The target is the PqqA binding protein from Alphaproteobacteria: MNTAAAPAARRRMRVSEASVPTLARGAKLRFDETRQRWVLLVPERVMAPDEIAVEILQLCDGKRTVADVIDLLVEKYTAPREEIGADVIAMLQDLAESGFLVEAKS

The starting binder is a nanobody, numbered sequentially along its chain: EVQLVESGGGLVQPGGSLRLSCAASGFLFSWYYMSWVRQAPGKGLEWIGRIDQDGDTEYNPSLQSLVTISRDNSKNTLYLQMNSLRAEDTATYYCARQRMFDYSFDYWGQGTTVTVSS

This is the structural model for those sequences.
Amino acid sequence: MNTAAAPAARRRMRVSEASVPTLARGAKLRFDETRQRWVLLVPERVMAPDEIAVEILQLCDGKRTVADVIDLLVEKYTAPREEIGADVIAMLQDLAESGFLVEAKS
Amino acid sequence: EVQLVESGGGLVQPGGSLRLSCAASGFLFSWYYMSWVRQAPGKGLEWIGRIDQDGDTEYNPSLQSLVTISRDNSKNTLYLQMNSLRAEDTATYYCARQRMFDYSFDYWGQGTTVTVSS
Repeated sequence: MNTAAAPAARRRMRVSEASVPTLARGAKLRFDETRQRWVLLVPERVMAPDEIAVEILQLCDGKRTVADVIDLLVEKYTAPREEIGADVIAMLQDLAESGFLVEAKS
Repeated sequence: EVQLVESGGGLVQPGGSLRLSCAASGFLFSWYYMSWVRQAPGKGLEWIGRIDQDGDTEYNPSLQSLVTISRDNSKNTLYLQMNSLRAEDTATYYCARQRMFDYSFDYWGQGTTVTVSS
């Protein structure tokens, strides 16, 4: 009881390249063997991230910065780093505002 | 800044065909599912269909025989081909970008108006 933080009192993470993102404690990315697709399990529902979202979330391990994530995606995709970075940050910010992405604690 | 700009609307005779375009900018178009939605005068929004990153489509069953959605990722452009148009297809047609995590839309164009005159 004294170890649980109330998530409603927390400010939403503000995502930047320096951020070190990880899924919030109640959120888990899991492969659904029956449907052969990844799902994001959150309290009270199952979300269906698309293929790009899955790739980005798999890199968000609580150890990599967003800059590290962007740099890895730049190696795979042929778009300019500025464009990849803007879209990665927008996607992660969206998830953070929904309460499913947090800054990793050291 | 994310921008979606529809074009190709106008006046068309019943039975005619029309192709609408949606020019996308400010984001990696090829990374997103995209949808077409329409709104007839005085009516609510009606979802037409979506297209995923690989070009696979899903349609509103009531419209699927009349419409085809395609995309050209090299031109950052989404298309809606409509055939056998009737007066009830008179509407404003919008393109919309889907959020990556669910089926909601986070950005919409201003729309292009199609009028089917009988």

All structures and binding effects here are computed rather than measured, and they could be mistaken.

## Design 1: Positions 31 and 100

What happens to binding when the nanobody's tryptophan 31 changes to isoleucine and methionine 100 to asparagine? Predicted binding deteriorates sharply, so the starting sequence remains the template, the design on which further substitutions are made.

Trp31, in the CDR1 loop, lies against the target's Ile52, Ile56, Tyr77, Asp87 and Val88, a largely hydrophobic patch. Met100, in CDR3, touches target Asp50, Ile52, Ala53 and Met91. The variant cannot be placed reliably. Lost nonpolar surface may be responsible, but the two substitutions cannot be judged separately.

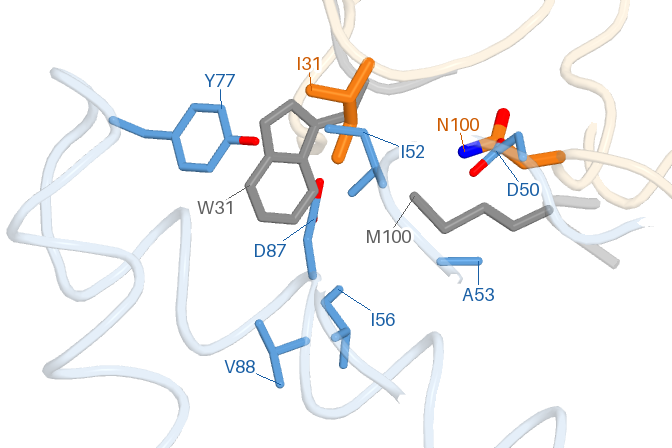
Tryptophan 31 to isoleucine and methionine 100 to asparagine on the template's pose, with old side chains gray, new ones orange and target residues, including Asp50, Ile52 and Tyr77, blue. Only one of the repeated predictions is pictured each time, with dashes for its possible hydrogen bonds; the text goes by what most predictions agree on, which may be fewer bonds.

## Design 2: Positions 31 and 100 again

Does changing tryptophan 31 to leucine and methionine 100 to arginine give better affinity than the template has? No, predicted affinity is poorer.

Again there is no trustworthy bound structure. Leucine is hydrophobic but much smaller than tryptophan, and arginine brings a charge to a partly greasy site. Either could contribute.

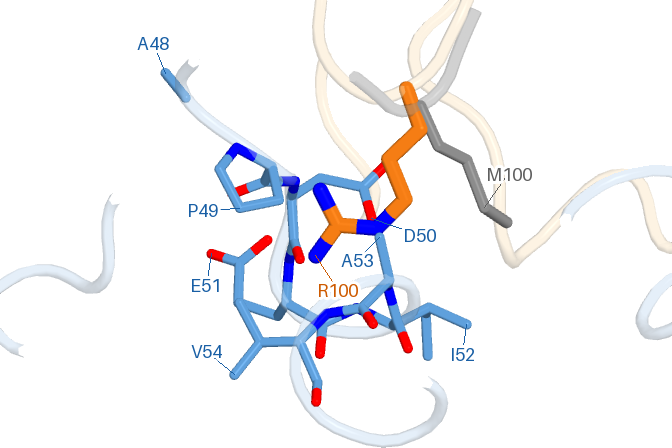
Methionine 100 to arginine, overlaid on the template's pose near target Asp50, Glu51 and Ile52.

## Design 3: Positions 30 and 31

Which binds more tightly, the template or a variant changing serine 30 to lysine and tryptophan 31 to methionine? The template, by a wide predicted margin.

Ser30 has no lasting contact with the target, and the variant's placement is uncertain. Three unfavorable designs now share the loss of Trp31, suggesting that its broad ring matters, though none removes it alone.

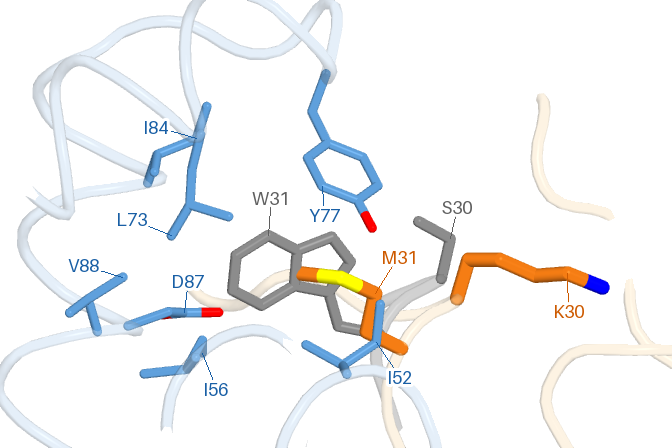
Serine 30 to lysine and tryptophan 31 to methionine on the template's pose, with target Ile52, Ile56 and Tyr77.

## Design 4: Position 28

Is leucine 28 to histidine likely to harm binding? No, it is predicted to be about neutral, and the template keeps leucine.

Leu28 in CDR1 rests against target Glu83, Ile84 and Asp87, with a backbone hydrogen bond to Asp87. Histidine preserves that bond and most of the packing, and adds a hydrogen bond to Glu83. The new bond may only repay the cost of taking a polar ring out of water.

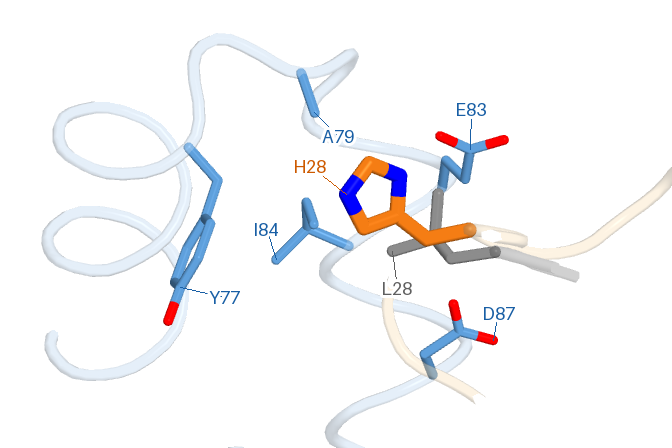
Leucine 28 to histidine beside target Glu83, Ile84 and Asp87.

## Design 5: Positions 100 and 101

How does binding respond to changing methionine 100 to tyrosine and phenylalanine 101 to isoleucine? It is predicted to improve, and this becomes the template.

Tyr100 keeps methionine's backbone hydrogen bond with target Asp50 and adds hydrogen bonds to Asp94 and the backbone of Met91. Ile101 retains phenylalanine's contacts with target Met47, Pro49 and Leu95 and loses Ala53 and Met91, while gaining the target's Phe100 and a backbone bond with Ala48. The added bonds may explain the gain, but neither substitution can claim it alone.

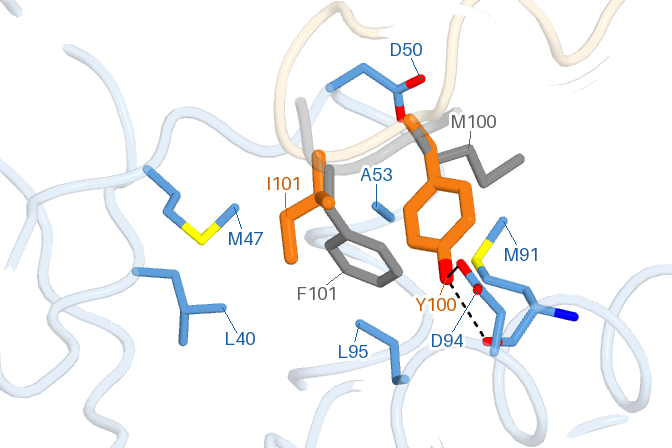
Methionine 100 to tyrosine and phenylalanine 101 to isoleucine among target Met47, Asp50, Met91 and Asp94.

## Design 6: Positions 28, 31 and 100

Does affinity rise on changing leucine 28 to isoleucine, tryptophan 31 to isoleucine and tyrosine 100 to histidine? No, it is predicted to fall.

Of the whole target patch under tryptophan, Ile31 reaches only Ile52. Ile28 loses the backbone bond to target Asp87, and His100 trades bonds to Met91 and Asp94 for bonds to Asp50 and Asp87. The uncovered patch is a plausible cause, though not the only candidate.

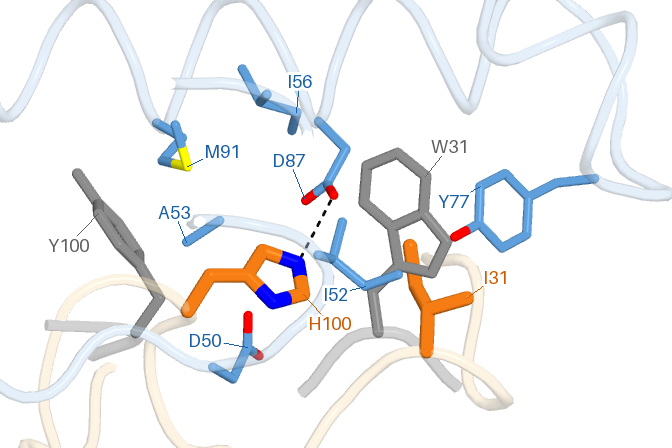
Tyrosine 100 to histidine and tryptophan 31 to isoleucine, with target Asp50, Ile52 and Asp87.

## Design 7: Position 100

Compare the tyrosine 100 to asparagine variant with the template: which binds more tightly? The variant is predicted to, and it becomes the template.

Asn100 holds target Asp50 through both backbone and side-chain hydrogen bonds and still touches Met91. Tyrosine's bonds to Met91 and Asp94 disappear, as do those from binder Ile101 to target Ala48 and binder Tyr33 to target Glu51. A compact amide may suit this spot better than a bulky ring, although the contacts alone do not explain the gain.

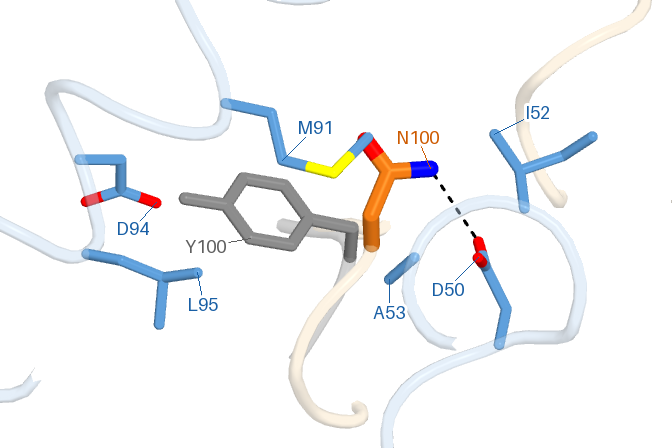
Tyrosine 100 to asparagine near target Asp50, Met91 and Asp94.

## Design 8: Positions 33, 53 and 101

Is it harmful to change tyrosine 33 to asparagine, glutamine 53 to threonine and isoleucine 101 to phenylalanine? No, predicted binding benefits, and all three enter the template.

The restored Phe101 nestles among target Met47, Pro49, Ala53, Met91, Asp94 and Leu95 and forms a backbone bond with Ala48, whereas isoleucine in the previous template reaches only Met47 and Leu95. Asn33 and Thr53 largely give up their predecessors' contacts with target Asp50. Fuller hydrophobic packing is an appealing explanation, but it is not tested alone.

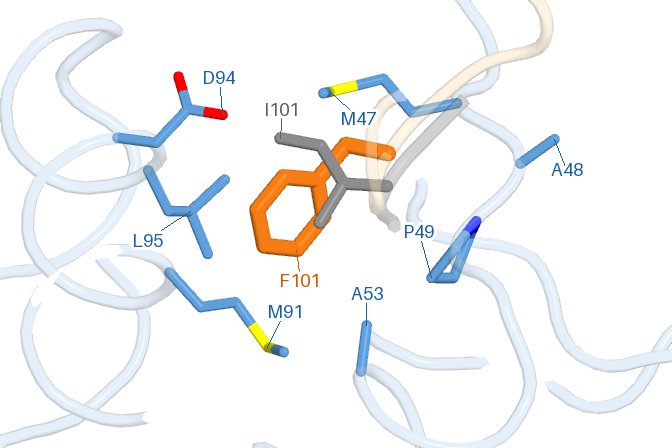
Isoleucine 101 to phenylalanine among target Met47, Pro49, Met91 and Leu95.

## Design 9: Position 103

What does tyrosine 103 to glutamate do to binding? Predicted binding stays about level, and the template is unchanged.

Tyr103 in CDR3 leans on target Ala48, while glutamate finds no steady partner. That small contact appears to be dispensable.

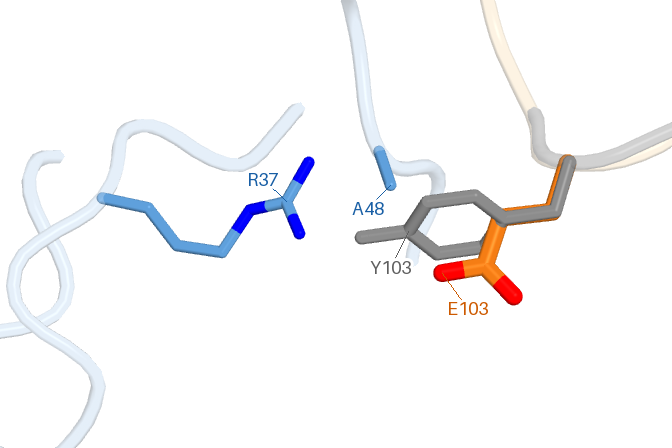
Tyrosine 103 to glutamate, with target Arg37 and Ala48.

## Design 10: Positions 33, 101 and 103

Does changing asparagine 33 to tryptophan, phenylalanine 101 to tyrosine and tyrosine 103 to serine improve affinity? No, the modelled affinity is poorer.

Tyr101 makes hydrogen bonds to target Asp94 and Ser98 but loses Pro49, Ala53, Met91 and the backbone bond with Ala48. Trp33 touches target Asp50, Ser103 bonds to the Ala48 backbone, and binder Asp102 gains a salt bridge with target Arg45. These additions may be too little to replace phenylalanine's nonpolar fit.

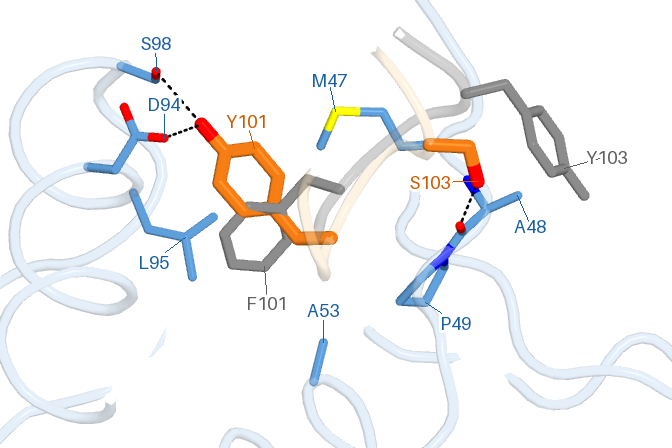
Phenylalanine 101 to tyrosine and tyrosine 103 to serine, with target Ala48, Asp94 and Ser98.

## Design 11: Positions 32, 99 and 102

Which holds the target better, the template or a variant changing tyrosine 32 to histidine, arginine 99 to histidine and aspartate 102 to tryptophan? The prediction strongly favors the template.

Arg99 in CDR3 forms a salt bridge with target Asp94. Histidine, shorter and mostly uncharged, offers just a hydrogen bond. Position 32 only grazes target Asp87 either way, and Trp102 adds packing against target Arg45 and Met47. The missing charge pair is the leading suspect.

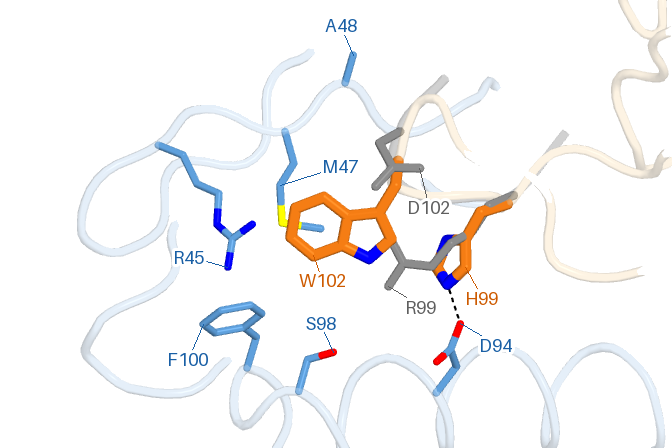
Arginine 99 to histidine and aspartate 102 to tryptophan, with target Arg45, Met47 and Asp94.

## Design 12: Position 99

Is arginine 99 to proline likely to hurt binding? Yes, the predicted loss is large.

Proline merely brushes target Asp50, and the salt bridge is gone. Binder Phe101 also loses target Asp94 while picking up Leu40 and Leu57. This single substitution supports the value of Arg99, although proline's rigid backbone may do harm beyond removing the charge.

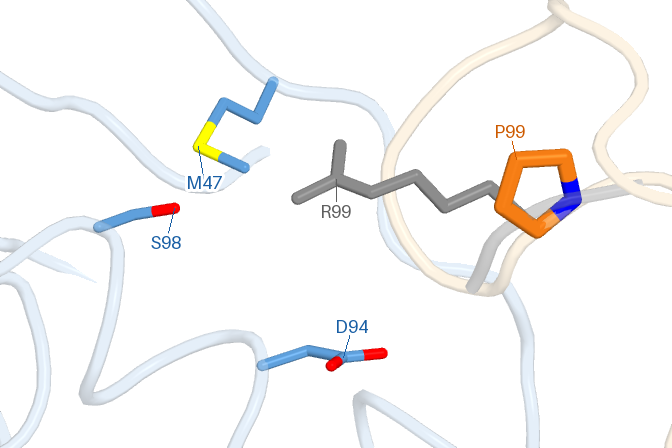
Arginine 99 to proline, with target Met47, Asp94 and Ser98.

## Design 13: Positions 27, 53 and 101

What follows from changing phenylalanine 27 to alanine, threonine 53 to alanine and phenylalanine 101 to tyrosine? Binding is expected to deteriorate greatly.

No dependable pose emerges to explain why. Phe27 and Thr53 scarcely meet the target in the template, though Phe27 could support the shape of CDR1. Tyr101 appears in a second unfavorable design, hinting that its hydroxyl suits the hydrophobic site poorly.

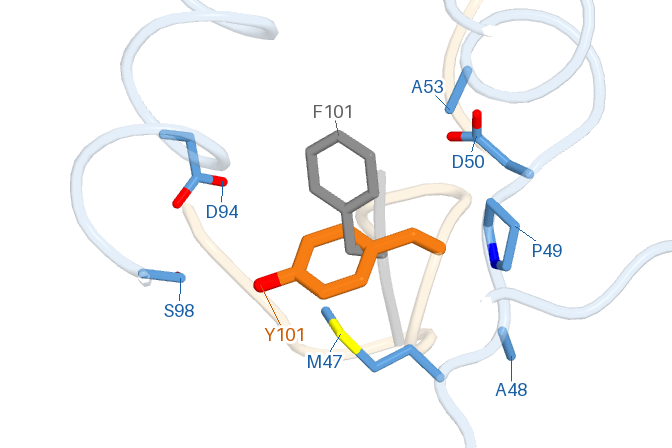
Phenylalanine 101 to tyrosine on the template's pose, near target Met47, Pro49 and Asp94.

## Design 14: Positions 28 and 100

Do leucine 28 to glutamine and asparagine 100 to histidine give better affinity? No, computed affinity is far poorer.

Gln28 only skims target Ala79, Glu83 and Asp87, losing leucine's packing and backbone bond. His100 reproduces asparagine's contacts with target Asp50 and Met91. That points toward position 28, without clearing the larger ring at 100.

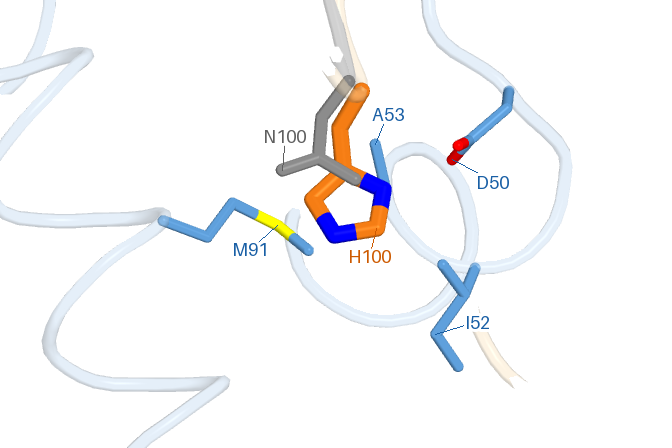
Asparagine 100 to histidine beside target Asp50 and Met91.

## Design 15: Positions 28 and 100 again

Set the template against a variant changing leucine 28 to tyrosine and asparagine 100 to serine: which binds more tightly? The template is predicted to, by a long way.

Tyr28 keeps the backbone bond to target Asp87 but leaves Ile84 for Tyr77 and Ala79. Ser100 keeps the hydrogen bonds to target Asp50 but no longer packs against it. Since the bonds survive, the loss may reflect a poorer fit at either position.

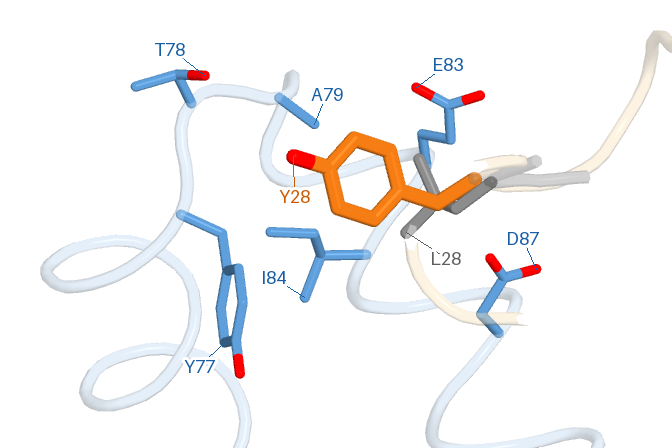
Leucine 28 to tyrosine, with target Tyr77, Ala79, Glu83 and Ile84.

## Design 16: Another pair at 31 and 100

Are tryptophan 31 to phenylalanine and asparagine 100 to serine likely to be harmful? Yes, predicted binding suffers badly.

The variant has no convincing placement. Phenylalanine is aromatic but may cover too little of the target patch around Ile52 and Tyr77. Serine, shared with the previous design, could also be responsible.

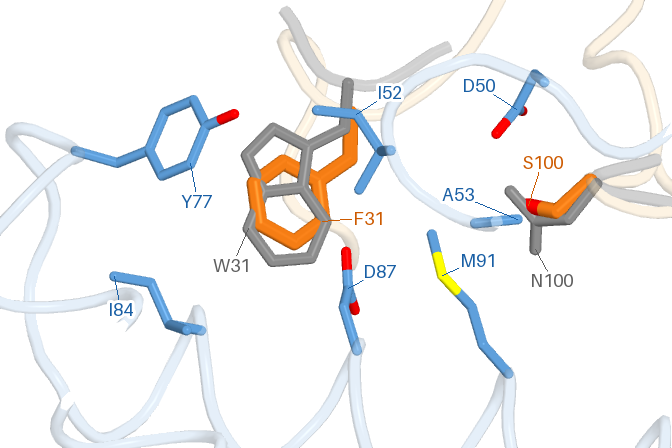
Tryptophan 31 to phenylalanine and asparagine 100 to serine, with target Asp50, Ile52 and Tyr77.

## Design 17: Positions 100, 101 and 102

What happens on changing asparagine 100 to phenylalanine, phenylalanine 101 to valine and aspartate 102 to valine? Predicted binding drops steeply.

The new contacts are too uncertain to read. Chemically, the binder loses a side chain able to bond with target Asp50 and shrinks the one lying between target Met47 and Met91. A greasier loop seems to be no replacement for those specific matches.

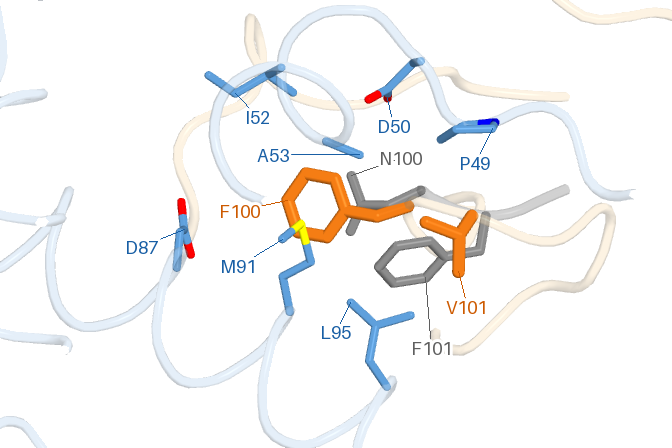
Asparagine 100 to phenylalanine and phenylalanine 101 to valine, with target Asp50, Met91 and Leu95.

## Design 18: Position 28 again

Does leucine 28 to glutamate improve on the template's affinity? No, predicted affinity is much poorer.

Leucine sits against target Ile84 and the acidic Glu83 and Asp87. Glutamate would place another negative charge there, so repulsion is a reasonable inference, although no reliable pose confirms it.

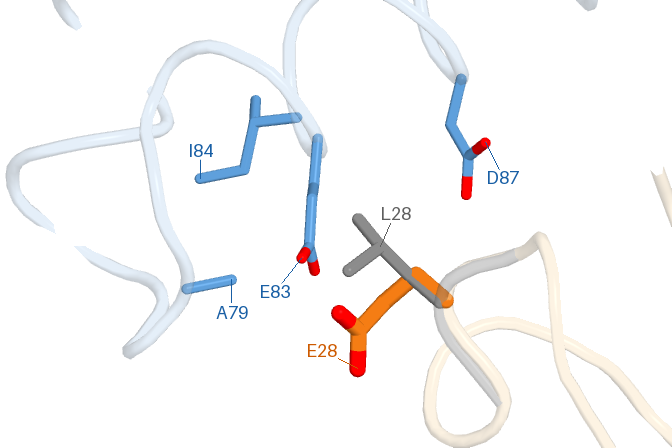
Leucine 28 to glutamate on the template's pose, near target Glu83, Ile84 and Asp87.

## What this target wants

The best overall is design 8: EVQLVESGGGLVQPGGSLRLSCAASGFLFSWYNMSWVRQAPGKGLEWIGRIDTDGDTEYNPSLQSLVTISRDNSKNTLYLQMNSLRAEDTATYYCARQRNFDYSFDYWGQGTTVTVSS

It differs from the start by tyrosine 33 to asparagine, glutamine 53 to threonine and methionine 100 to asparagine. Its predicted binding is far better, with moderate confidence in the modelled interface.

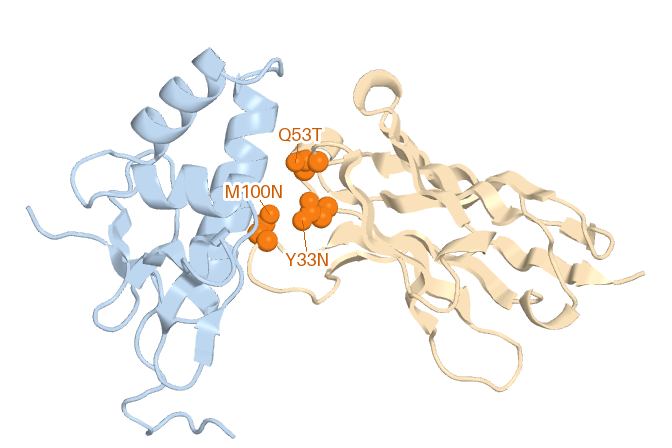
The final complex, with the target pale blue, the binder pale orange and side chains that differ from the start as orange spheres.

In CDR1, the predictions favor tryptophan at 31, spread over the target's hydrophobic patch around Ile52, Ile56 and Tyr77. Every replacement fares worse, though always alongside other substitutions. At 28 they favor leucine or histidine, both of which combine packing on target Ile84 with a backbone bond to Asp87.

In CDR3, they favor arginine at 99 to pair with target Asp94, asparagine at 100 to bond with and pack against Asp50, and phenylalanine at 101 to fill the nonpolar site around Met47, Met91 and Leu95. Small polar residues suffice at binder positions 33 and 53, and 103 tolerates glutamate.

The predictions argue against a negative charge at 28 or proline at 99 and, less directly, against a smaller residue at 31 or tyrosine at 101. Extra hydrogen bonds do not reliably help, especially when they come at the cost of hydrophobic packing.